A tryptophan on a β-strand, with a neighbouring stretch of helices, marks the site addressed here on archaeal ribonuclease P protein component 2. The binder is a nanobody. Every structure and outcome below comes from computation, and none has been measured.

Target sequence: MVKFKVKPTLKENWRYISFELLSETKISEKQIVSKILNSLLSFLGELGTSNANLWLIEYDSKTSSGIVRCSNKALTEVIASLAIITSIGGSPMTFRVLGVSGTIKKTKDKYLNRKRK

Starting nanobody: EVQLVESGGGLVQAGGSLRLFCAASGFTVGPRAMAWLRQAPGKRREWVAYINKYGFTIYADSVRDRFTISRDNAKNTVSLQMNSLKPEDTAIYFCAAPGSPGVPFFPGHDDYAHWGQGTQVTVSS

Modelled complex:
Amino acid sequence: MVKFKVKPTLKENWRYISFELLSETKISEKQIVSKILNSLLSFLGELGTSNANLWLIEYDSKTSSGIVRCSNKALTEVIASLAIITSIGGSPMTFRVLGVSGTIKKTKDKYLNRKRK
Amino acid sequence: EVQLVESGGGLVQAGGSLRLFCAASGFTVGPRAMAWLRQAPGKRREWVAYINKYGFTIYADSVRDRFTISRDNAKNTVSLQMNSLKPEDTAIYFCAAPGSPGVPFFPGHDDYAHWGQGTQVTVSS
């Protein structure tokens, strides 16, 4: 018997972007969250920022590195929004993307844990 | 166990005010992102207000300048002050918290794992 398929639902395919900050000063998690949010809102607007589904998964101030998660459909826009940030709190800095993957575990194992050792 | 319990709903005339409270048990609200969402009859649940662990607040355009989300770490509660209420604000209001690690930058899809039972707000014309 052939069963009718339910209409395909929205499937969220997440992308995890590992990054480090290149800065002479330590940057707090609060500063990172504020700056990234403001960059996304300025670059993408509220609709684009909401559709990006951006989360800060983790940030380690000792290594100045972390992971953000977004929708796969917004990956290019999110990377661009990070790339245009050149200062935080008046201090020059830049985001360096270390890698992108589909799971937190793979992102940590491949790109982040090695850098934090 | 994690529980969120909303209170403060009721019937109010258009132009009036209400203050909703969300009491949390089984976890601490201070180090967490918290949100208020609402669902009007026959409509999808929509995001209303958001406060992250650092106190940054974001509001839906429909409630901006009328609603204020705040957090009281000593009482382990989140509240929503609702001013200048309109009939279209009529809904069940839910307090919600994320279940996964991380900090959402902007409320979006259903990433909230913990929900209260909701409190009814009815605004009469």
């Amino acid at each position: 018997m052939v069963k009718f398929k339910v209409k395909p639902t929205l499937k969220e395919n997440w992308r995890y972007i590992s990054f480090e900050l290149l800065s002479e000063t330590k940057i707090s998690e609060k500063q990172i969250v504020s700056k990234i949010l403001n960059s996304l809102l300025s670059f993408l607007g509220e609709l684009g920022t909401s559709n990006a589904n951006l989360w800060l998964i983790e940030y380690d101030s000792k290594t100045s590195s972390g992971i953000v998660r977004c929708s796969n459909k917004a990956l290019t826009e999110v990377i661009a929004s990070l790339a245009i940030i050149t200062s935080i709190g008046g201090s020059p800095m830049t985001f360096r993307v270390l890698g992108v993957s589909g799971t937190i575990k793979k992102t940590k194992d491949k790109y982040l844990n090695r850098k934090r050792k | 166990e994690v529980q969120l319990v909303e209170s403060g709903g009721g019937l109010v005339q258009a132009g009036g005010s209400l203050r909703l409270f969300c009491a949390a048990s089984g976890f601490t609200v201070g180090p967490r992102a918290m949100a208020w969402l609402r669902q009007a009859p026959g409509k999808r649940r929509e995001w209303v207000a958001y406060i992250n662990k650092y106190g940054f607040t974001i509001y839906a355009d429909s409630v901006r300048d009328r609603f204020t989300i705040s957090r009281d770490n000593a009482k382990n509660t989140v509240s929503l002050q609702m001013n200048s209420l309109k009939p279209e604000d009529t809904a069940i209001y839910f307090c919600a918290a994320p279940g996964s690690p991380g900090v959402p930058f902007f409320p979006g899809h259903d990433d909230y794992a913990h929900w209260g039972q909701g409190t009814q707000v009815t605004v009469s014309s």

Numbering is sequential along each chain, not an antibody scheme. Each candidate edits the parent, the best nanobody so far, and its edits are carried forward only if it improves on that parent.

## Gly102→Arg

What does Gly102→Arg do in CDR3, where the glycine only grazes target Trp55 and Leu56? It is expected to hurt. No reliable pose emerges, perhaps because the loop needs glycine's small size or flexibility.

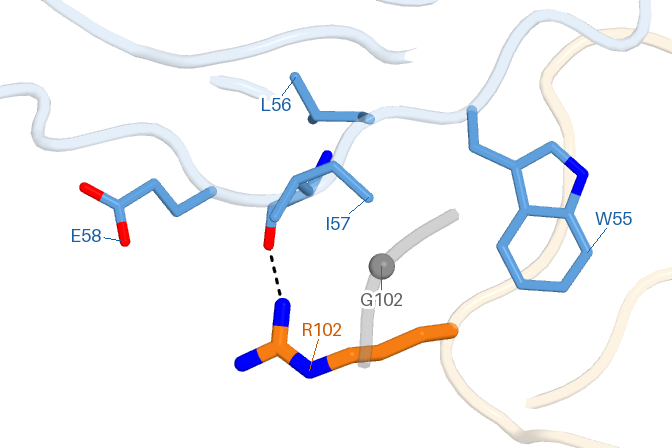
Gly102→Arg, with the old residue in gray, the new one in orange, and target Trp55, Leu56, Ile57 and Glu58 in blue. The close-ups each come from a single predicted structure, whose polar contacts are dashed; the discussion ignores those that don't recur across predictions.

## His109→Asn

Does His109→Asn matter, given that this CDR3 histidine has no lasting target contact? The prediction is essentially unchanged. Asparagine finds no steady partner either, although binder Phe106 loses its contact with target Glu46.

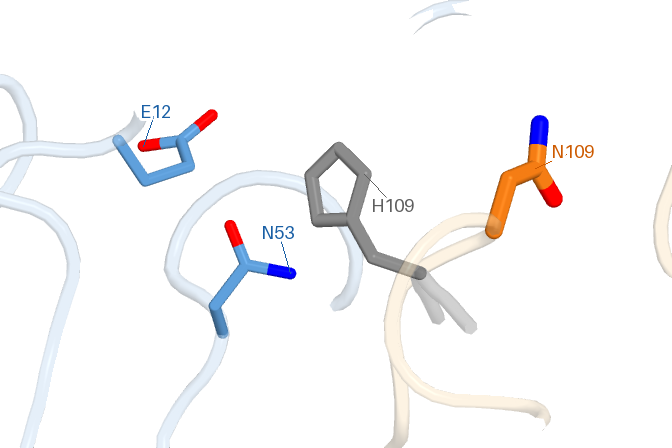
His109→Asn with target Glu12 and Asn53.

## Gly102→Phe/Pro107→Ser

How does Gly102→Phe/Pro107→Ser fare, when the glycine skims target Trp55 and Leu56 and the proline brushes target Ser50? The pair is expected to hurt, and the binder cannot be placed with confidence. Glycine and proline both shape loops, so either edit could disturb CDR3.

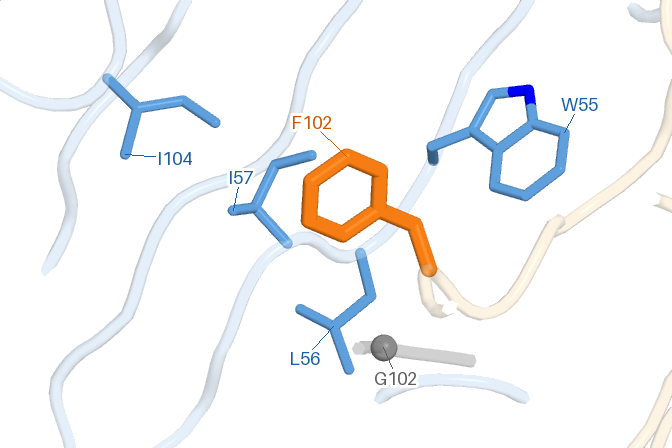
Gly102→Phe with target Trp55, Leu56, Ile57 and Ile104.

## Phe106→Arg/Asp111→Ser

In CDR3, Phe106 rests against target Leu41, Glu46, Thr49 and Ser50. Binder Asp111 packs against and hydrogen-bonds to target Trp55, and forms a salt bridge with target Arg69. What follows from Phe106→Arg/Asp111→Ser?

These edits are expected to hurt, and they leave the pose uncertain. Lost aromatic packing or lost polar pairing could be responsible.

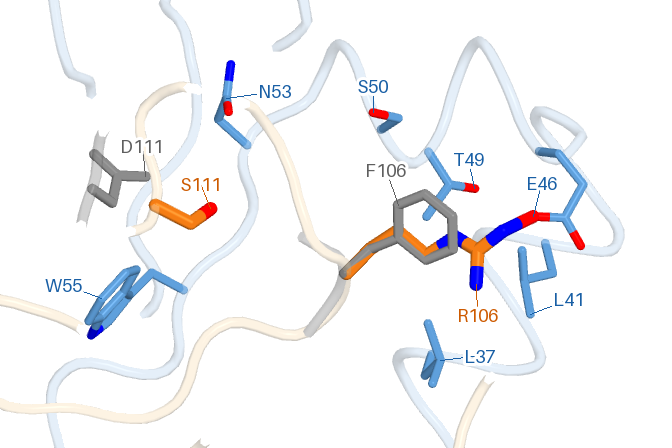
Phe106→Arg/Asp111→Ser with target residues including Leu41, Glu46, Ser50 and Trp55.

## Lys53→His

What happens when Lys53→His replaces a CDR2 lysine that forms a salt bridge with target Glu29? Little difference is expected. Histidine makes no persistent contact, which suggests that the bridge adds little.

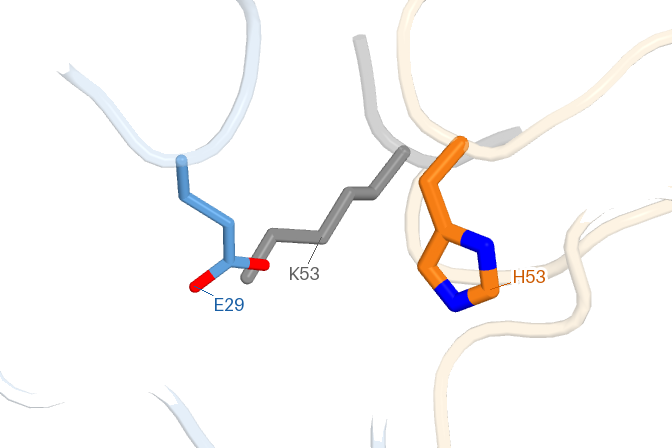
Lys53→His with target Glu29.

## Phe105→Trp

Phe105 of CDR3 nestles among target Val33, Ile36, Leu37, Leu54, Trp55 and Leu56, with a backbone hydrogen bond to Leu54. How does Phe105→Trp compare?

The larger ring is expected to hurt. No dependable pose results, possibly because this hydrophobic pocket between helix and strand has no room for an indole.

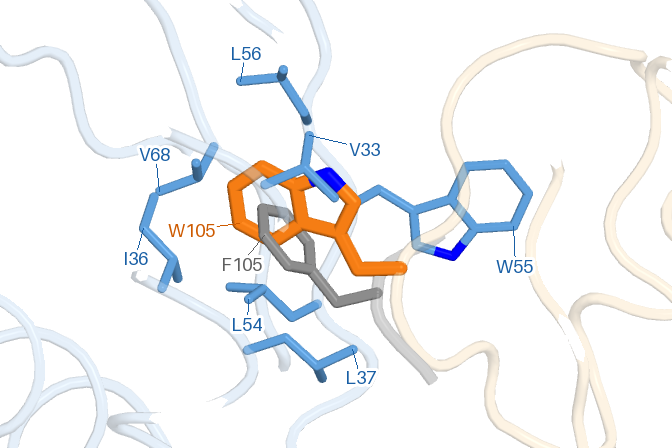
Phe105→Trp with target residues including Val33, Ile36, Leu37 and Leu54.

## Gly108→Lys/Asp111→Asn

Gly108 of CDR3 lightly touches target Ser50 and Asn53, while binder Asp111 engages target Trp55 and Arg69. What comes of Gly108→Lys/Asp111→Asn?

Together the edits are expected to help, and this candidate becomes the parent. The lysine packs against target Asn53. The asparagine hydrogen-bonds to that same residue and stays against Trp55, giving up the earlier hydrogen bond and salt bridge. Engaging Asn53 may outweigh those losses, but neither edit can be credited alone.

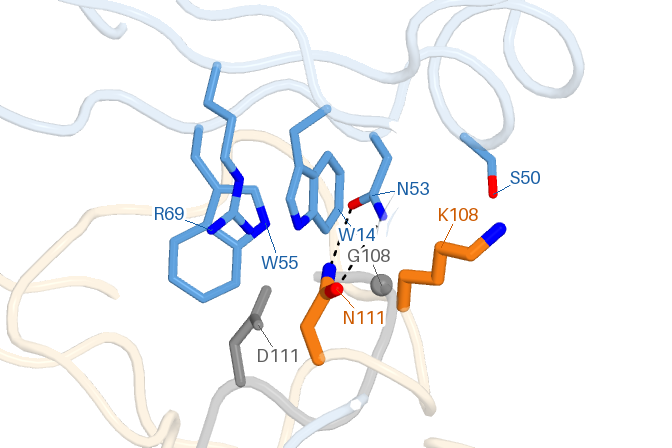
Gly108→Lys/Asp111→Asn with target Trp14, Ser50, Asn53, Trp55 and Arg69.

## Val103→Phe/Phe106→Asp

In CDR3, Val103 shares a backbone hydrogen bond with target Leu56, and Phe106 now lies against target Leu41, Thr49 and Ser50. Where does Val103→Phe/Phe106→Asp lead?

It is expected to hurt badly, with no trustworthy pose. Aspartate would remove a ring and put negative charge near target Glu46, though the added bulk at position 103 may also contribute.

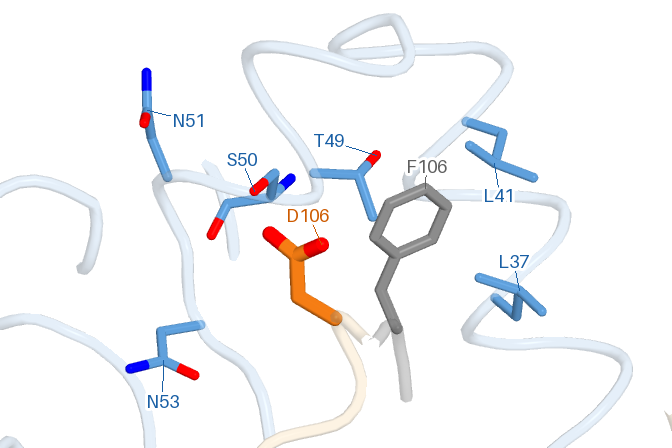
Phe106→Asp, overlaid on the parent's pose, with target residues including Leu37, Leu41, Thr49 and Ser50.

## Tyr54→Asn

Tyr54 of CDR2 lies across target Glu29, Lys30 and Val33 and hydrogen-bonds to Glu29. What is the effect of Tyr54→Asn?

This edit is expected to hurt greatly, and the binder's placement becomes unclear. A short amide probably cannot cover the helix as the ring does.

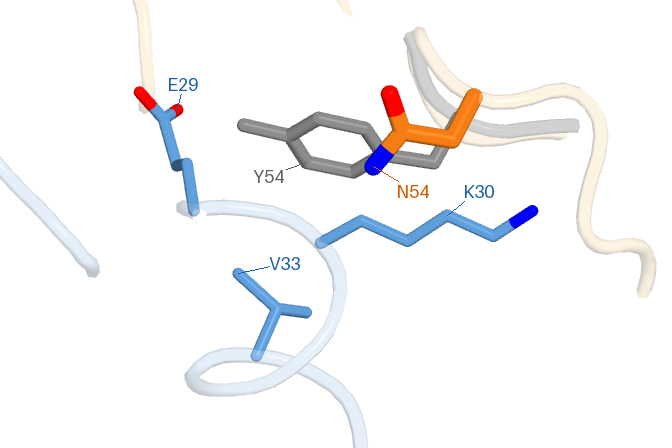
Tyr54→Asn, overlaid on the parent's pose, with target Glu29, Lys30 and Val33.

## Asn111→His

What about Asn111→His, where the asparagine hydrogen-bonds to target Asn53 and leans on target Trp55? Histidine is expected to hurt. It keeps both contacts and adds packing against Asn53, but binder Lys108 loses its own contact there, so the ring may crowd its neighbour.

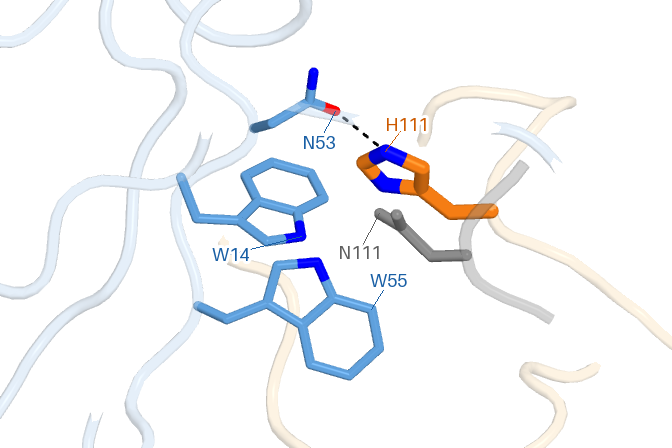
Asn111→His with target Trp14, Asn53 and Trp55.

## Tyr54→Lys

How does Tyr54→Lys fare where the tyrosine covers target Glu29, Lys30 and Val33? It is expected to hurt severely, and no convincing pose appears. Lysine could in principle pair with the glutamate, but charge seems a poor substitute for a flat packing surface.

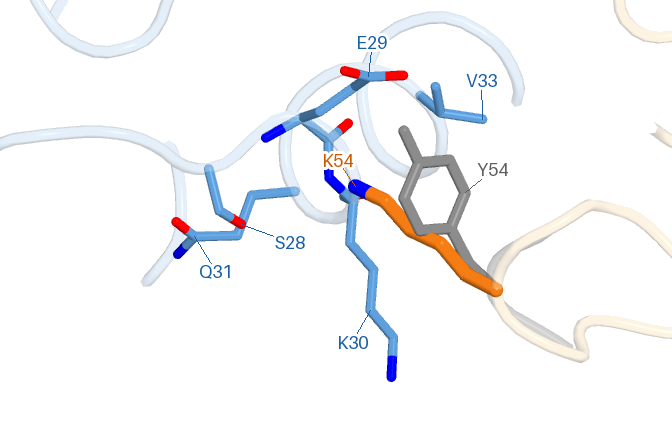
Tyr54→Lys, overlaid on the parent's pose, with target residues including Glu29, Lys30 and Val33.

## Phe106→Tyr

What does Phe106→Tyr do to a ring resting on target Leu41, Thr49 and Ser50? The added hydroxyl is expected to help greatly, making this the new parent. Tyrosine keeps those contacts and both packs against and hydrogen-bonds to target Glu46. Offering that carboxylate a donor probably explains the gain, although the pose also shifts.

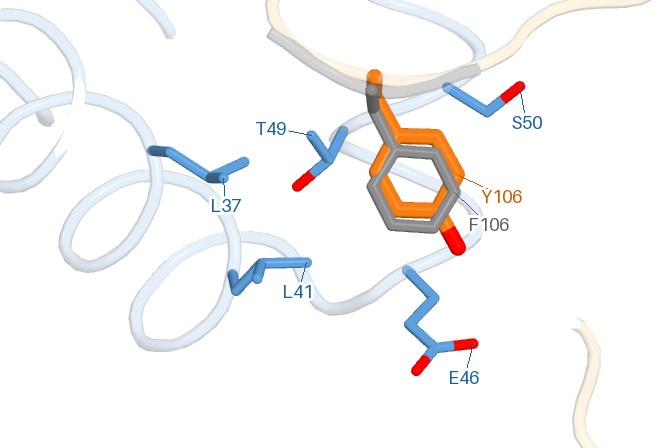
Phe106→Tyr with target Leu37, Leu41, Glu46, Thr49 and Ser50.

## Tyr54→His

What if Tyr54→His changes the ring that meets target Glu29, Lys30 and Val33? The swap is expected to hurt a great deal, leaving the pose unresolved. Histidine is aromatic, but may be too small and polar for this patch.

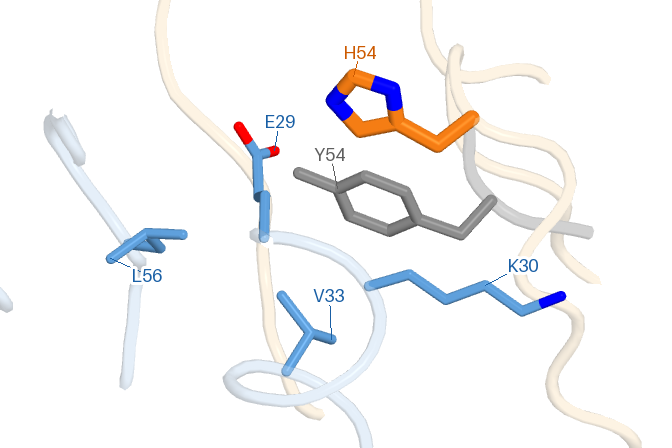
Tyr54→His with target Glu29, Lys30, Val33 and Leu56.

## Asn111→Tyr

How does Asn111→Tyr play out where the asparagine touches target Asn53 and Trp55? It is expected to hurt sharply. Tyrosine packs against both and keeps the hydrogen bond to Asn53, yet binder Lys108 loses that residue and binder Phe56 loses target Val33. As with histidine, extra bulk appears to cost contacts elsewhere.

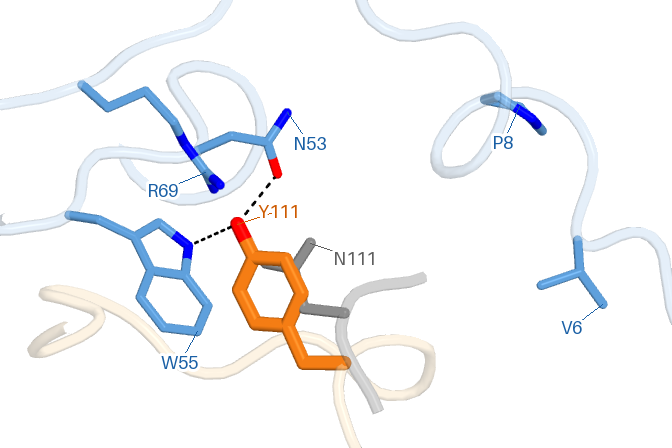
Asn111→Tyr with target Val6, Pro8, Asn53, Trp55 and Arg69.

## Val103→Ile

Does Val103→Ile matter at a residue that meets target Leu56 through a backbone hydrogen bond? It is expected to help, and the edit joins the parent. Isoleucine preserves the bond and adds packing against the leucine, a likely benefit of its slightly longer hydrophobic reach.

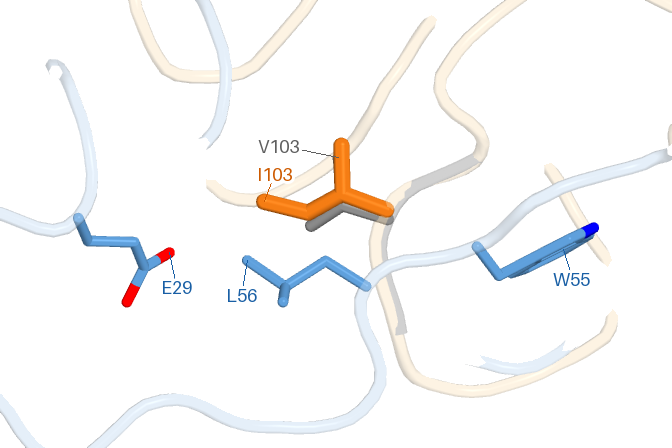
Val103→Ile with target Glu29, Trp55 and Leu56.

## Tyr54→Phe

Binder Tyr54 still covers target Glu29, Lys30 and Val33, with its hydrogen bond to Glu29. What does Tyr54→Phe change?

The edit is expected to be roughly neutral, so the parent keeps tyrosine. Phenylalanine retains the packing without the hydrogen bond, while binder Ile58 loses touch with target Leu37. Set beside asparagine, lysine and histidine, this suggests that the six-membered ring matters more than the hydroxyl.

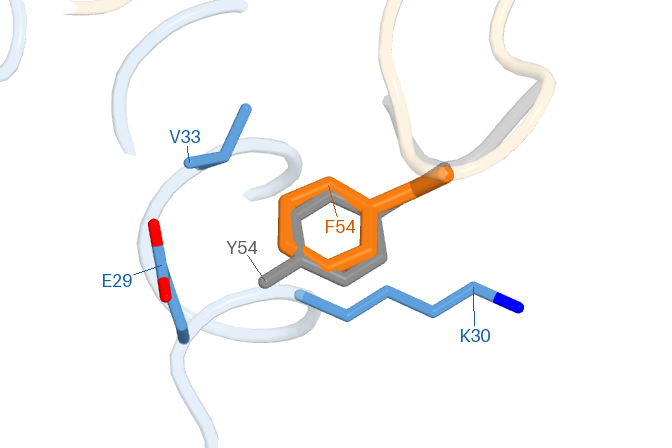
Tyr54→Phe with target Glu29, Lys30 and Val33.

## Gly102→Ala

What results when Gly102→Ala adds a methyl where glycine scarcely reaches target Trp55 and Leu56? It is expected to hurt. Alanine gains packing against target Trp55 and Ile57, so the contacts do not explain the result. The loop may need a backbone shape that glycine adopts most easily.

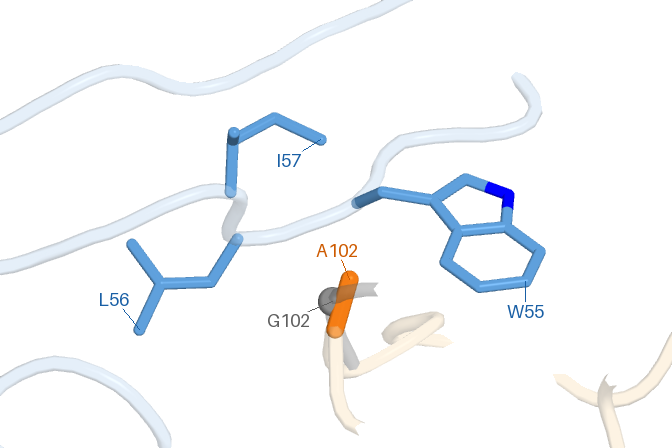
Gly102→Ala with target Trp55, Leu56 and Ile57.

## The resulting design

The best design carries Val103→Ile/Phe106→Tyr/Gly108→Lys/Asp111→Asn. It is predicted to be far better than the start, and its interface is modelled with confidence.

Final sequence: EVQLVESGGGLVQAGGSLRLFCAASGFTVGPRAMAWLRQAPGKRREWVAYINKYGFTIYADSVRDRFTISRDNAKNTVSLQMNSLKPEDTAIYFCAAPGSPGIPFYPKHDNYAHWGQGTQVTVSS

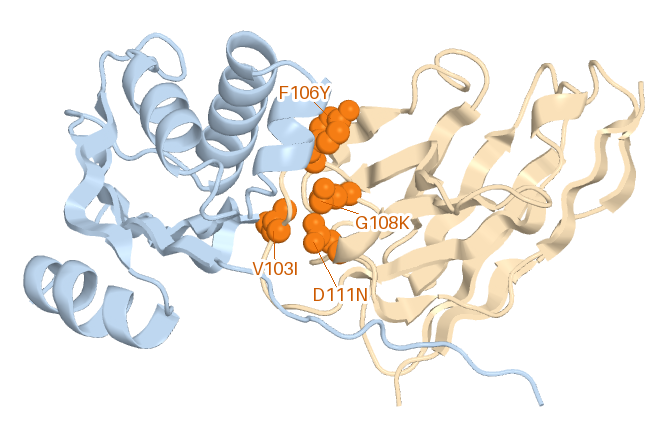
The whole final complex, with the target in pale blue, the binder in pale orange and the side chains that differ from the start as orange spheres.

## What does this target want from a binder?

The predictions favor aromatic rings along the target's helices. Binder position 54 takes tyrosine or phenylalanine over target Glu29, Lys30 and Val33. Position 105 suits phenylalanine in the hydrophobic pocket, and position 106 does best with tyrosine, which can hydrogen-bond to target Glu46.

Around target Trp55, they favor a CDR3 that pairs its backbone with target Leu54 and Leu56, with glycine at binder position 102 and isoleucine at 103. Binder Lys108 and Asn111 are favored as a pair beside target Asn53, whereas the salt bridge from binder Lys53 looks dispensable.

The binder edits to avoid, on these predictions, are replacing Gly102, losing the six-membered ring at 54, enlarging Phe105 and putting a ring at 111. Charged residues at 106 also look unfavorable, though they appear only alongside other edits.